# Reading a Nanobody Interface on a Thioredoxin-like Domain

## The target and its site

The target is a thioredoxin-like fold domain-containing protein from Bacillota. Proteins with this fold often carry out redox chemistry through a pair of nearby cysteines. The binder is a nanobody, a single antibody domain that makes contact largely through three loops, CDR1, CDR2 and CDR3. Residues are numbered sequentially along each chain as shown.

Target: MSEFASAFNLISAVAAEEAINTQEKVILFVGRPTCPYCQRFEPKLTTVVKANNLTVDYLHSEDFSQFENIQAFRDKYGIKTVPGLLVAENGQVRVVCDSSLSEEEILDFIG

Starting nanobody: QVKLEESGGGLVQAGGSLRLSCAASGSISIINEMGWFRQAPGKEREFVADIDLRDGKTYYADSVKGRFTIYRDNYKNTVYLQMNSLKPEDTAVYYCNAAGRSPDYNYWGQGTQVTVSS

Co-folded model of the target and the binder:
């Protein structure tokens, strides 16, 4: 059994929206364990998170108990595909959906 | 237009070794990384190993760490997966994958069967 996203803090779509509106910086990974592209991206993100002592939240994109909330959240922030990496900081939100980012590019995106 | 051709699969006894190869051709300059996934009958495709062609860093699924090694040929657009200490649970079709900057730059090989007998 994989340790998919075990280094991240699982949250709901509602909690993610609240975090974006209330915290100085939010780093959010959107994905699912059954997606091949997410499986490629997650180890790279995990390495960056551990090496830089970062806190990253994880939204499971196929948590069907939250289906409508997740879809609304993804539509609002333009998270068209998974894996998605969202950073909210200084009143700005940026998103990238690119599983082939290198560790350096991930860290640059996080800021 | 990237084409991937896998080879090296076959039947091997538990504890044995195989080396898979994946040769990339076509518009290879758009590819940032190459890797291997596998799919056993009745199961979902799962990640095995990946190599970033830009900096050479490698990544492995926990189930294969220490047994499998991914590497590239400096002279060819070819990536290899050395599989040692093979177990029956490694039995699957192994697919080469190449990925670039965006979801549109994602290519799969046709797969090569690996069968590990006990």

The site centres on a target helix running from P36 to K44, which offers the ring of Y37 and the positive charges of R40 and K44. Beside it lie the loop from C97 to S102 and two acids, E103 and E105. In the starting design, the binder's E33 paired with K44, its R54 with E105 and its K57 with E103. Binder residues F37, F47 and W108, all from the framework, rested against the helix.

Structures and outcomes alike were computed, and only experiments could confirm them. Each round was compared with the reference, meaning the best design at that point.

## CDR3 at Y37, and the loops around R40 and K44

The first round combined two CDR3 substitutions, Y to D at position 105 and N to D at position 106. Y105 had no lasting contact with the target, while N106 hydrogen-bonded to Y37 and lay against its ring. The predicted effect was positive, and the double variant became the reference. D106 kept the hydrogen bond to Y37, while Y59 lost its contact with P43. Added negative charge may suit a site containing R40, but the two substitutions were not separated.

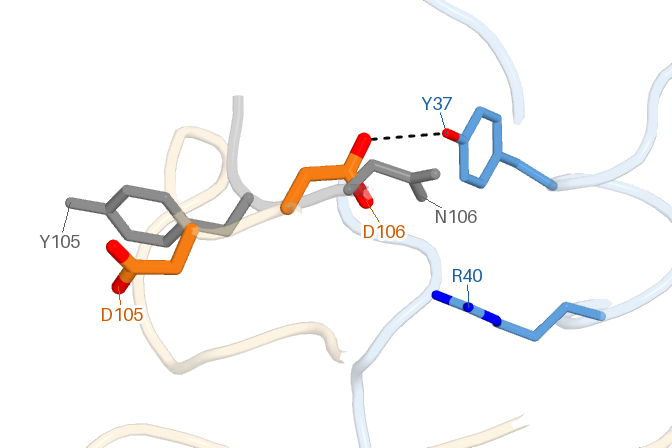
Y to D at position 105 and N to D at position 106, with the old side chains in gray, the new ones in orange, and target residues Y37 and R40 in blue. Here and below, any dashes link polar atoms that lie close in one sampled model; the text counts only contacts that most of the models share.

Next came E to H at position 33 in CDR1, together with R to Q at position 54 in CDR2. E33 had paired with K44 and touched the target's S100; R54 had paired with E105, hydrogen-bonded to the backbone of S100 and touched S102. The predicted effect was negative, so the reference stood. H33 hydrogen-bonded to K44 and to the S100 backbone, but Q54 held nothing lastingly, even as the binder's R101 paired with E105. Losing charged partners at both positions is a likely cause, though neither can be blamed alone.

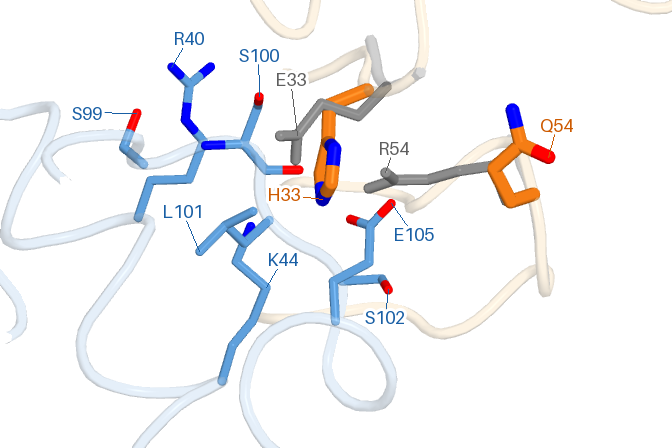
E to H at position 33 and R to Q at position 54, shown with target residues R40, K44, E105 and the loop from S99 to S102.

D to G at position 50 followed, in CDR2, where D50 made only slight contact with R40. Here the predicted effect was positive, and G50 was carried forward. The glycine touched nothing lastingly, and E33 lost its contact with the target's S100. The contacts do not explain the gain, since an acid near R40 would ordinarily seem useful.

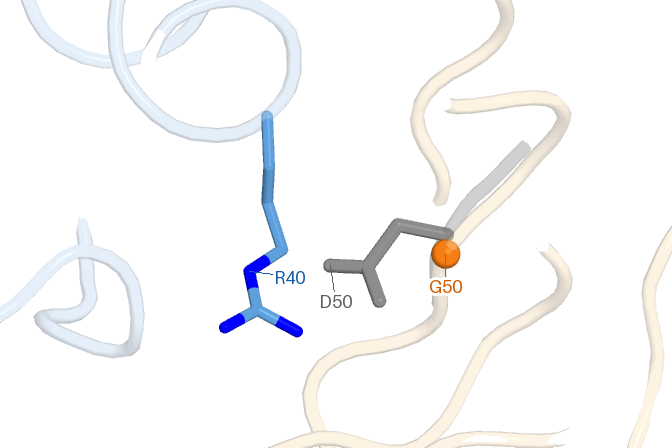
D to G at position 50, shown with target residue R40.

Attention returned to CDR3 with D to M at position 106, where D106 hydrogen-bonded to Y37 and touched its ring. The predicted effect was strongly negative, and the substitution was dropped. M106 still lay against Y37 but had lost the hydrogen bond, and Y59 regained P43. The likely reason is that methionine offers neither the charge nor the polar bonding of aspartate.

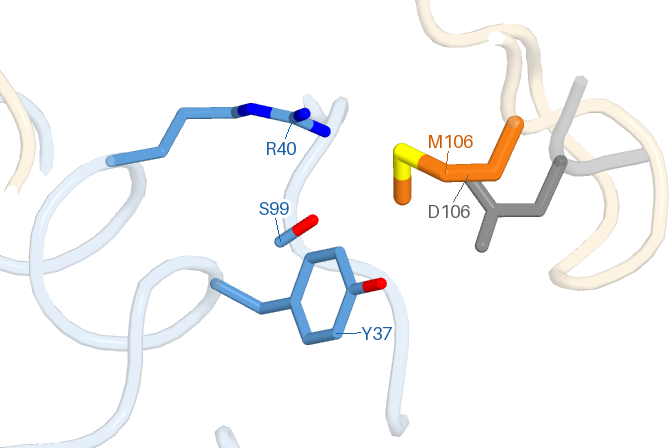
D to M at position 106, shown with target residues Y37, R40 and S99.

E to Q at position 33 tested the charge in CDR1 by itself, as glutamine is close to glutamate in size. E33 touched R40 and paired with K44. A strongly negative predicted effect left the reference unchanged. The variant was not placed reliably on the target, so its new contacts cannot be read. Loss of the negative charge facing K44 is the plausible reason.

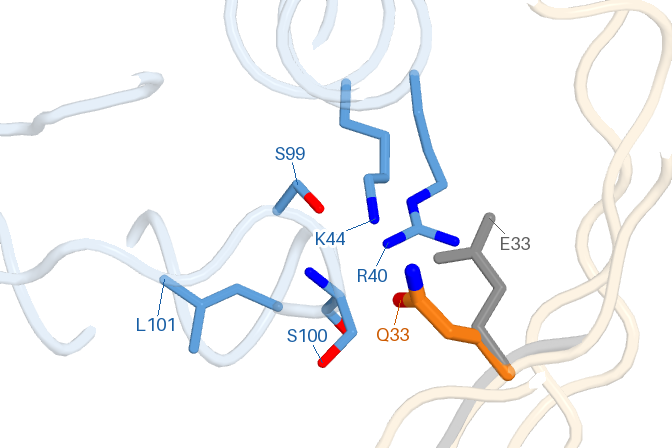
E to Q at position 33, laid onto the earlier design's pose, with target residues R40, K44 and the loop from S99 to L101.

## CDR2 beside K44 and E103

K to H at position 57 altered a lysine that both touched E103 and formed a salt bridge with it. The predicted effect was strongly negative, and K57 was retained. H57 only grazed E103, while E33 gained a salt bridge with R40. Histidine is mostly uncharged at neutral pH, so a weakened attraction to E103 probably mattered.

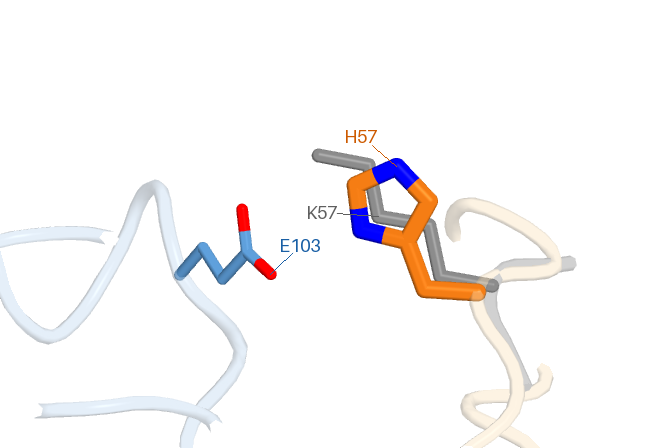
K to H at position 57, shown with target residue E103.

The next round went back to CDR3 with Y to Y37's own residue type: D to Y at position 106, replacing the aspartate bonded to Y37. Again the predicted effect was strongly negative, and D106 stayed. No trustworthy placement emerged from which to read contacts. Tyrosine is much larger than aspartate and lacks its charge, and either difference could have contributed.

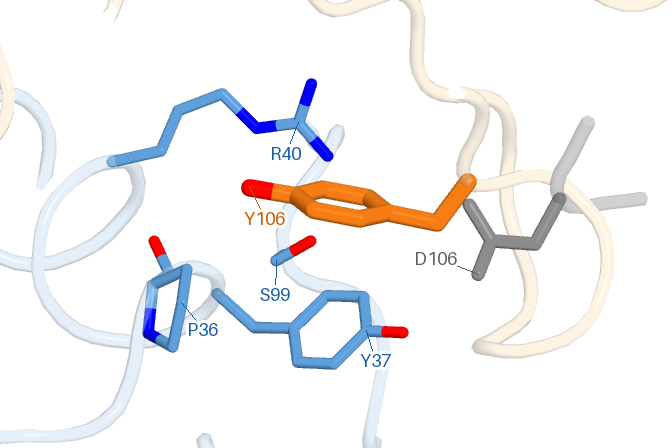
D to Y at position 106, shown with target residues P36, Y37, R40 and S99.

Y to R at position 59 replaced a CDR2 tyrosine that lay against K44 and hydrogen-bonded to E103. The result was a strongly negative predicted effect, and the reference was kept. The binding position was too uncertain to interpret. Arginine gives up the aromatic ring and brings positive charge near K44, which may have outweighed any attraction to E103.

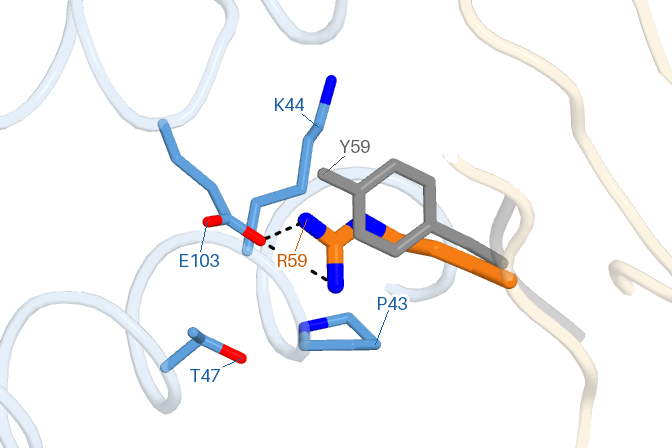
Y to R at position 59, shown with target residues P43, K44, T47 and E103.

The opposite charge was then tried at the same place, Y to D at position 59, against the same K44 and E103 contacts. This predicted effect, too, was strongly negative, and Y59 remained. Once more the model gave no dependable arrangement. Aspartate is small, has no ring and would bring negative charge towards E103, a reasonable explanation for the loss.

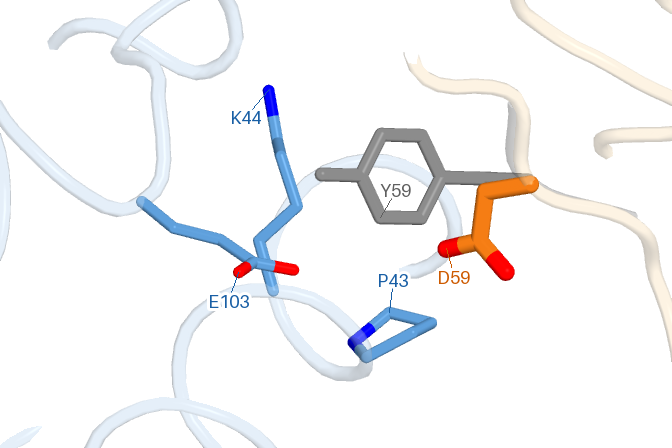
Y to D at position 59, shown with target residues P43, K44 and E103.

## CDR3 and CDR1 along the S100 loop

R to E at position 101 reversed the charge of a CDR3 residue that made only light contact with D98. The predicted effect was strongly negative, and R101 was kept. The variant's pose was not settled enough to show contacts. Repulsion between a new acid and the nearby D98 is the simplest inference.

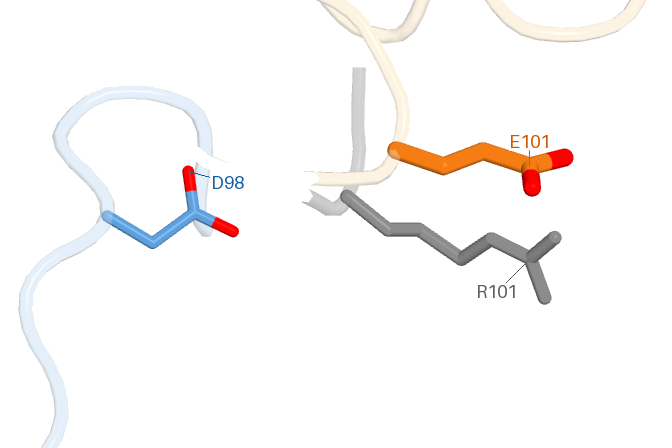
R to E at position 101, shown with target residue D98.

N to D at position 97, also in CDR3, changed a residue that hydrogen-bonded to R40. The predicted effect was strongly negative, leaving N97 in place. Yet D97 formed a salt bridge with R40, E33 did likewise, and N32 touched the target's S100. These contacts do not explain the loss; an apparently stronger pairing was no guarantee of a better design.

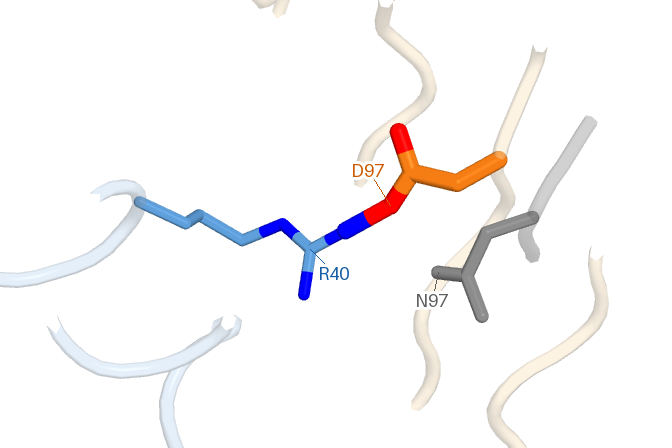
N to D at position 97, shown with target residue R40.

Two substitutions were then combined: N to S at position 32 in CDR1 and G to D at position 50, restoring the original CDR2 aspartate. N32 brushed the target's S100, and G50 had no lasting contact. The predicted effect was negative, and neither was adopted. S32 touched S100 as lightly as before, D50 met R40, and Y59 regained P43. R54 now sat near the like-charged K44, but the contacts do not settle which substitution was responsible.

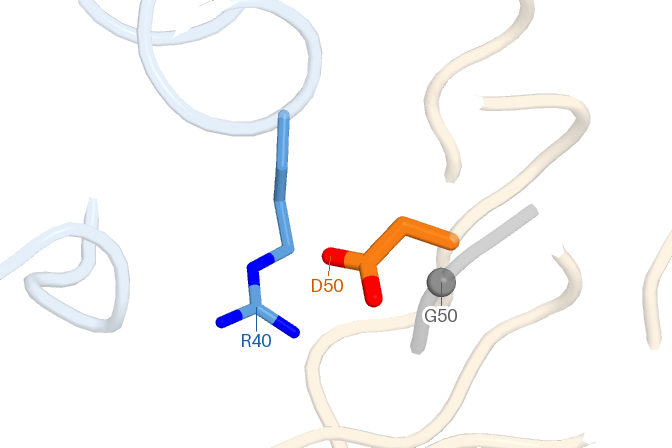
G to D at position 50, shown with target residue R40.

Y to W at position 59 kept an aromatic ring where tyrosine had met K44 and hydrogen-bonded to E103. Even so, the predicted effect was strongly negative, and tyrosine stayed. The modelled placement was again unreliable. Tryptophan is bulkier and lacks tyrosine's hydroxyl, so size or lost polarity may be to blame.

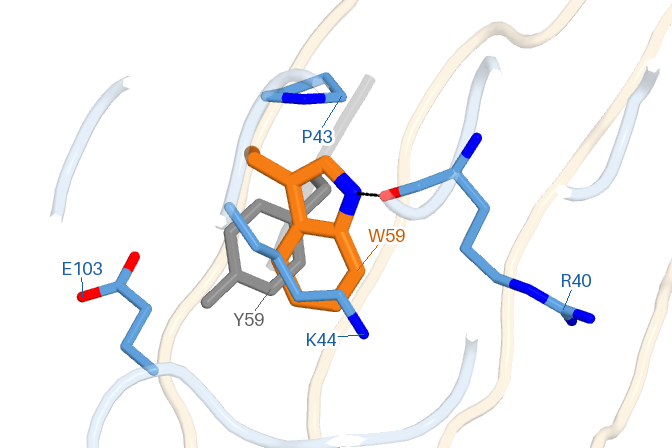
Y to W at position 59, shown with target residues R40, P43, K44 and E103.

N to V at position 32 revisited the CDR1 residue that made slight contact with the target's S100. The predicted effect was positive, and V32 joined the reference. Its contact with S100 was as slight as asparagine's, so the interface offers no clear reason for the gain.

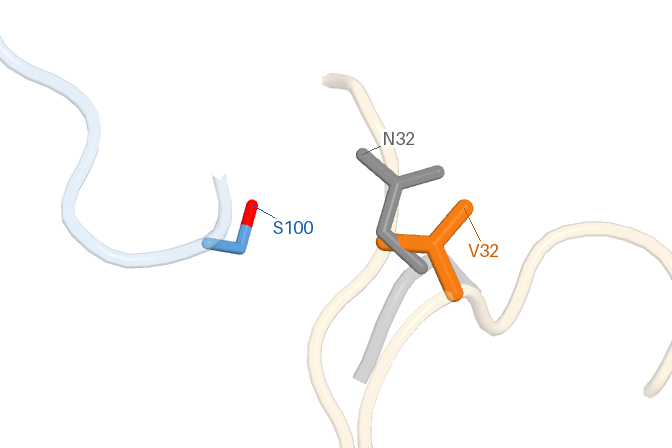
N to V at position 32, shown with target residue S100.

G to S at position 100 in CDR3 added a small polar side chain to a residue just touching the target's own S100. With a positive predicted effect, the binder's S100 was carried forward. Its contact stayed slight, but D106 exchanged its hydrogen bond to Y37 for a salt bridge with R40. That charge pairing may have contributed, though the link is indirect.

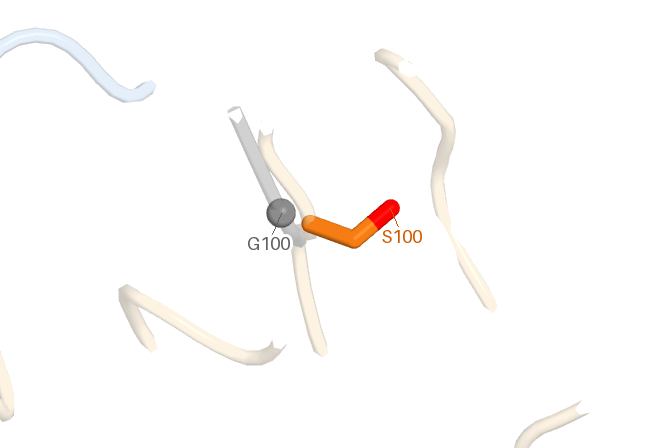
G to S at position 100 of the binder, with no target residue close enough to be drawn.

S to R at position 100 then placed a long, charged side chain at that same point of light contact. The predicted effect was neutral, so the serine remained. R100 also just touched the target's S100, giving little reason to expect a change in either direction.

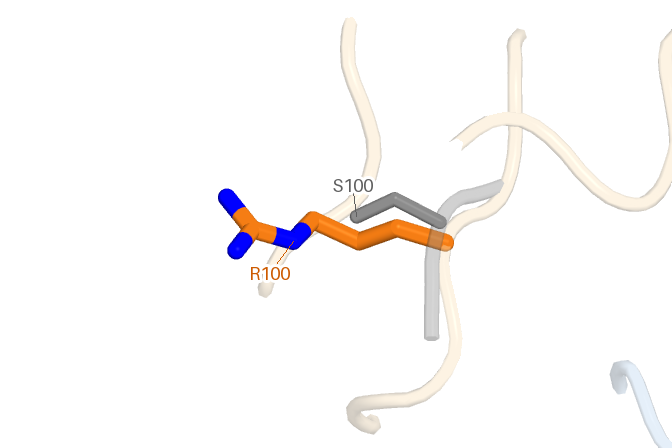
S to R at position 100 of the binder, with no target residue close enough to be drawn.

## Charge and aromatic contacts revisited

Y to W at position 59 was repeated in the updated reference, which now carried V32 and S100. Y59 touched K44 and E103 and hydrogen-bonded to E103. This time the predicted effect was negative, though not strongly so, and Y59 was kept. W59 lay against P43 and K44 and hydrogen-bonded to the backbone of R40, while K57 lost its packing against E103. Losing tyrosine's polar link to E103 is a likely reason.

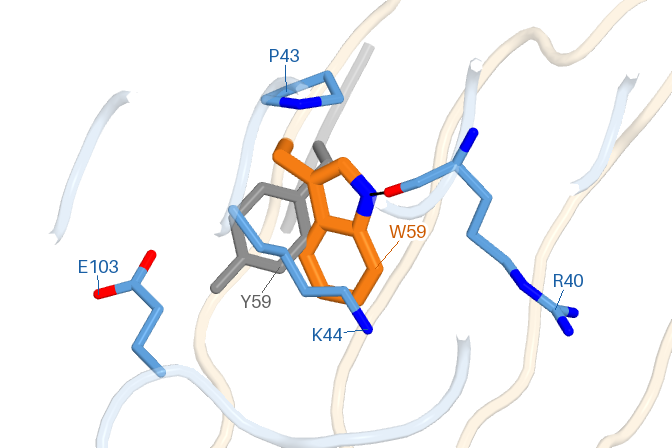
Y to W at position 59 in the updated reference, shown with target residues R40, P43, K44 and E103.

R to K at position 101 preserved the positive charge of the residue lightly touching D98. The predicted effect was neutral, and arginine stayed in the reference. K101 formed salt bridges with D98 and E105, but these brought no predicted gain. Retained charge plausibly explains why lysine was tolerated.

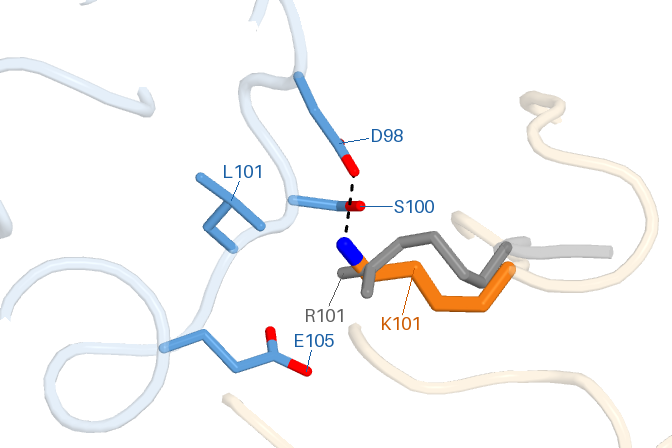
R to K at position 101, shown with target residues D98, S100, L101 and E105.

A further round joined E to W at position 33 with S to T at position 100. E33 touched R40 and paired with K44; the binder's S100 made slight contact with its target namesake. The predicted effect was strongly negative, and both were rejected. W33 lay against R40 and K44, while T100 touched as little as serine. Tryptophan cannot replace glutamate's charge, a probable factor, although the pair was not separated.

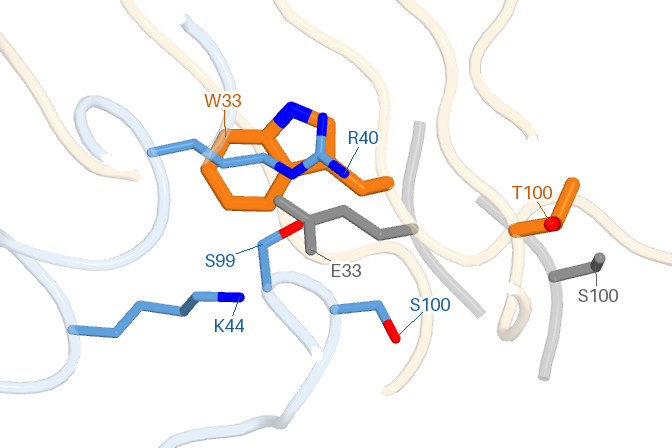
E to W at position 33 and S to T at position 100 of the binder, shown with target residues R40, K44, S99 and S100.

## The assembled interface

The overall best design was therefore the reference carrying V32, G50, S100, D105 and D106. Relative to the starting nanobody, its predicted effect was strongly positive.

Final nanobody: QVKLEESGGGLVQAGGSLRLSCAASGSISIIVEMGWFRQAPGKEREFVAGIDLRDGKTYYADSVKGRFTIYRDNYKNTVYLQMNSLKPEDTAVYYCNAASRSPDDDYWGQGTQVTVSS

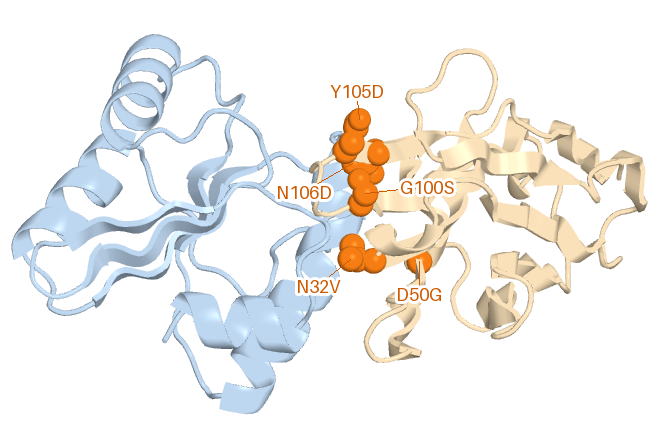
The whole final complex, with the target in pale blue, the nanobody in pale orange and the side chains that differ from the start as orange spheres.

## What this target wants from a binder

The predictions favor a binder that matches the target's charges without giving up its aromatic contacts. Position 33 should keep glutamate to face K44: glutamine alone was strongly unfavorable, and histidine and tryptophan also fared badly, though each came with a second substitution. Position 57 favors lysine opposite E103. Position 101 needs positive charge near D98, with arginine and lysine predicted to be about equal and glutamate to be avoided.

Position 59 favors tyrosine, which combines a ring against K44 with a polar link to E103; arginine, aspartate and tryptophan all lost ground. At position 106, aspartate suits Y37 and R40 better than methionine or tyrosine, although its original gain came alongside D105. Position 97 favors asparagine, despite the salt bridge that aspartate formed. R54 appears worth keeping for E105 and the loop, but it was tested only together with position 33.

Small side chains had their place too. Glycine was favored at position 50, valine at 32 and serine over glycine at 100, for reasons the contacts do not reveal. The framework residues F37, F47 and W108 held the helix throughout and were never varied, so keeping them is a sensible default rather than a tested rule. Above all, the predictions warn against judging a substitution by one attractive new contact.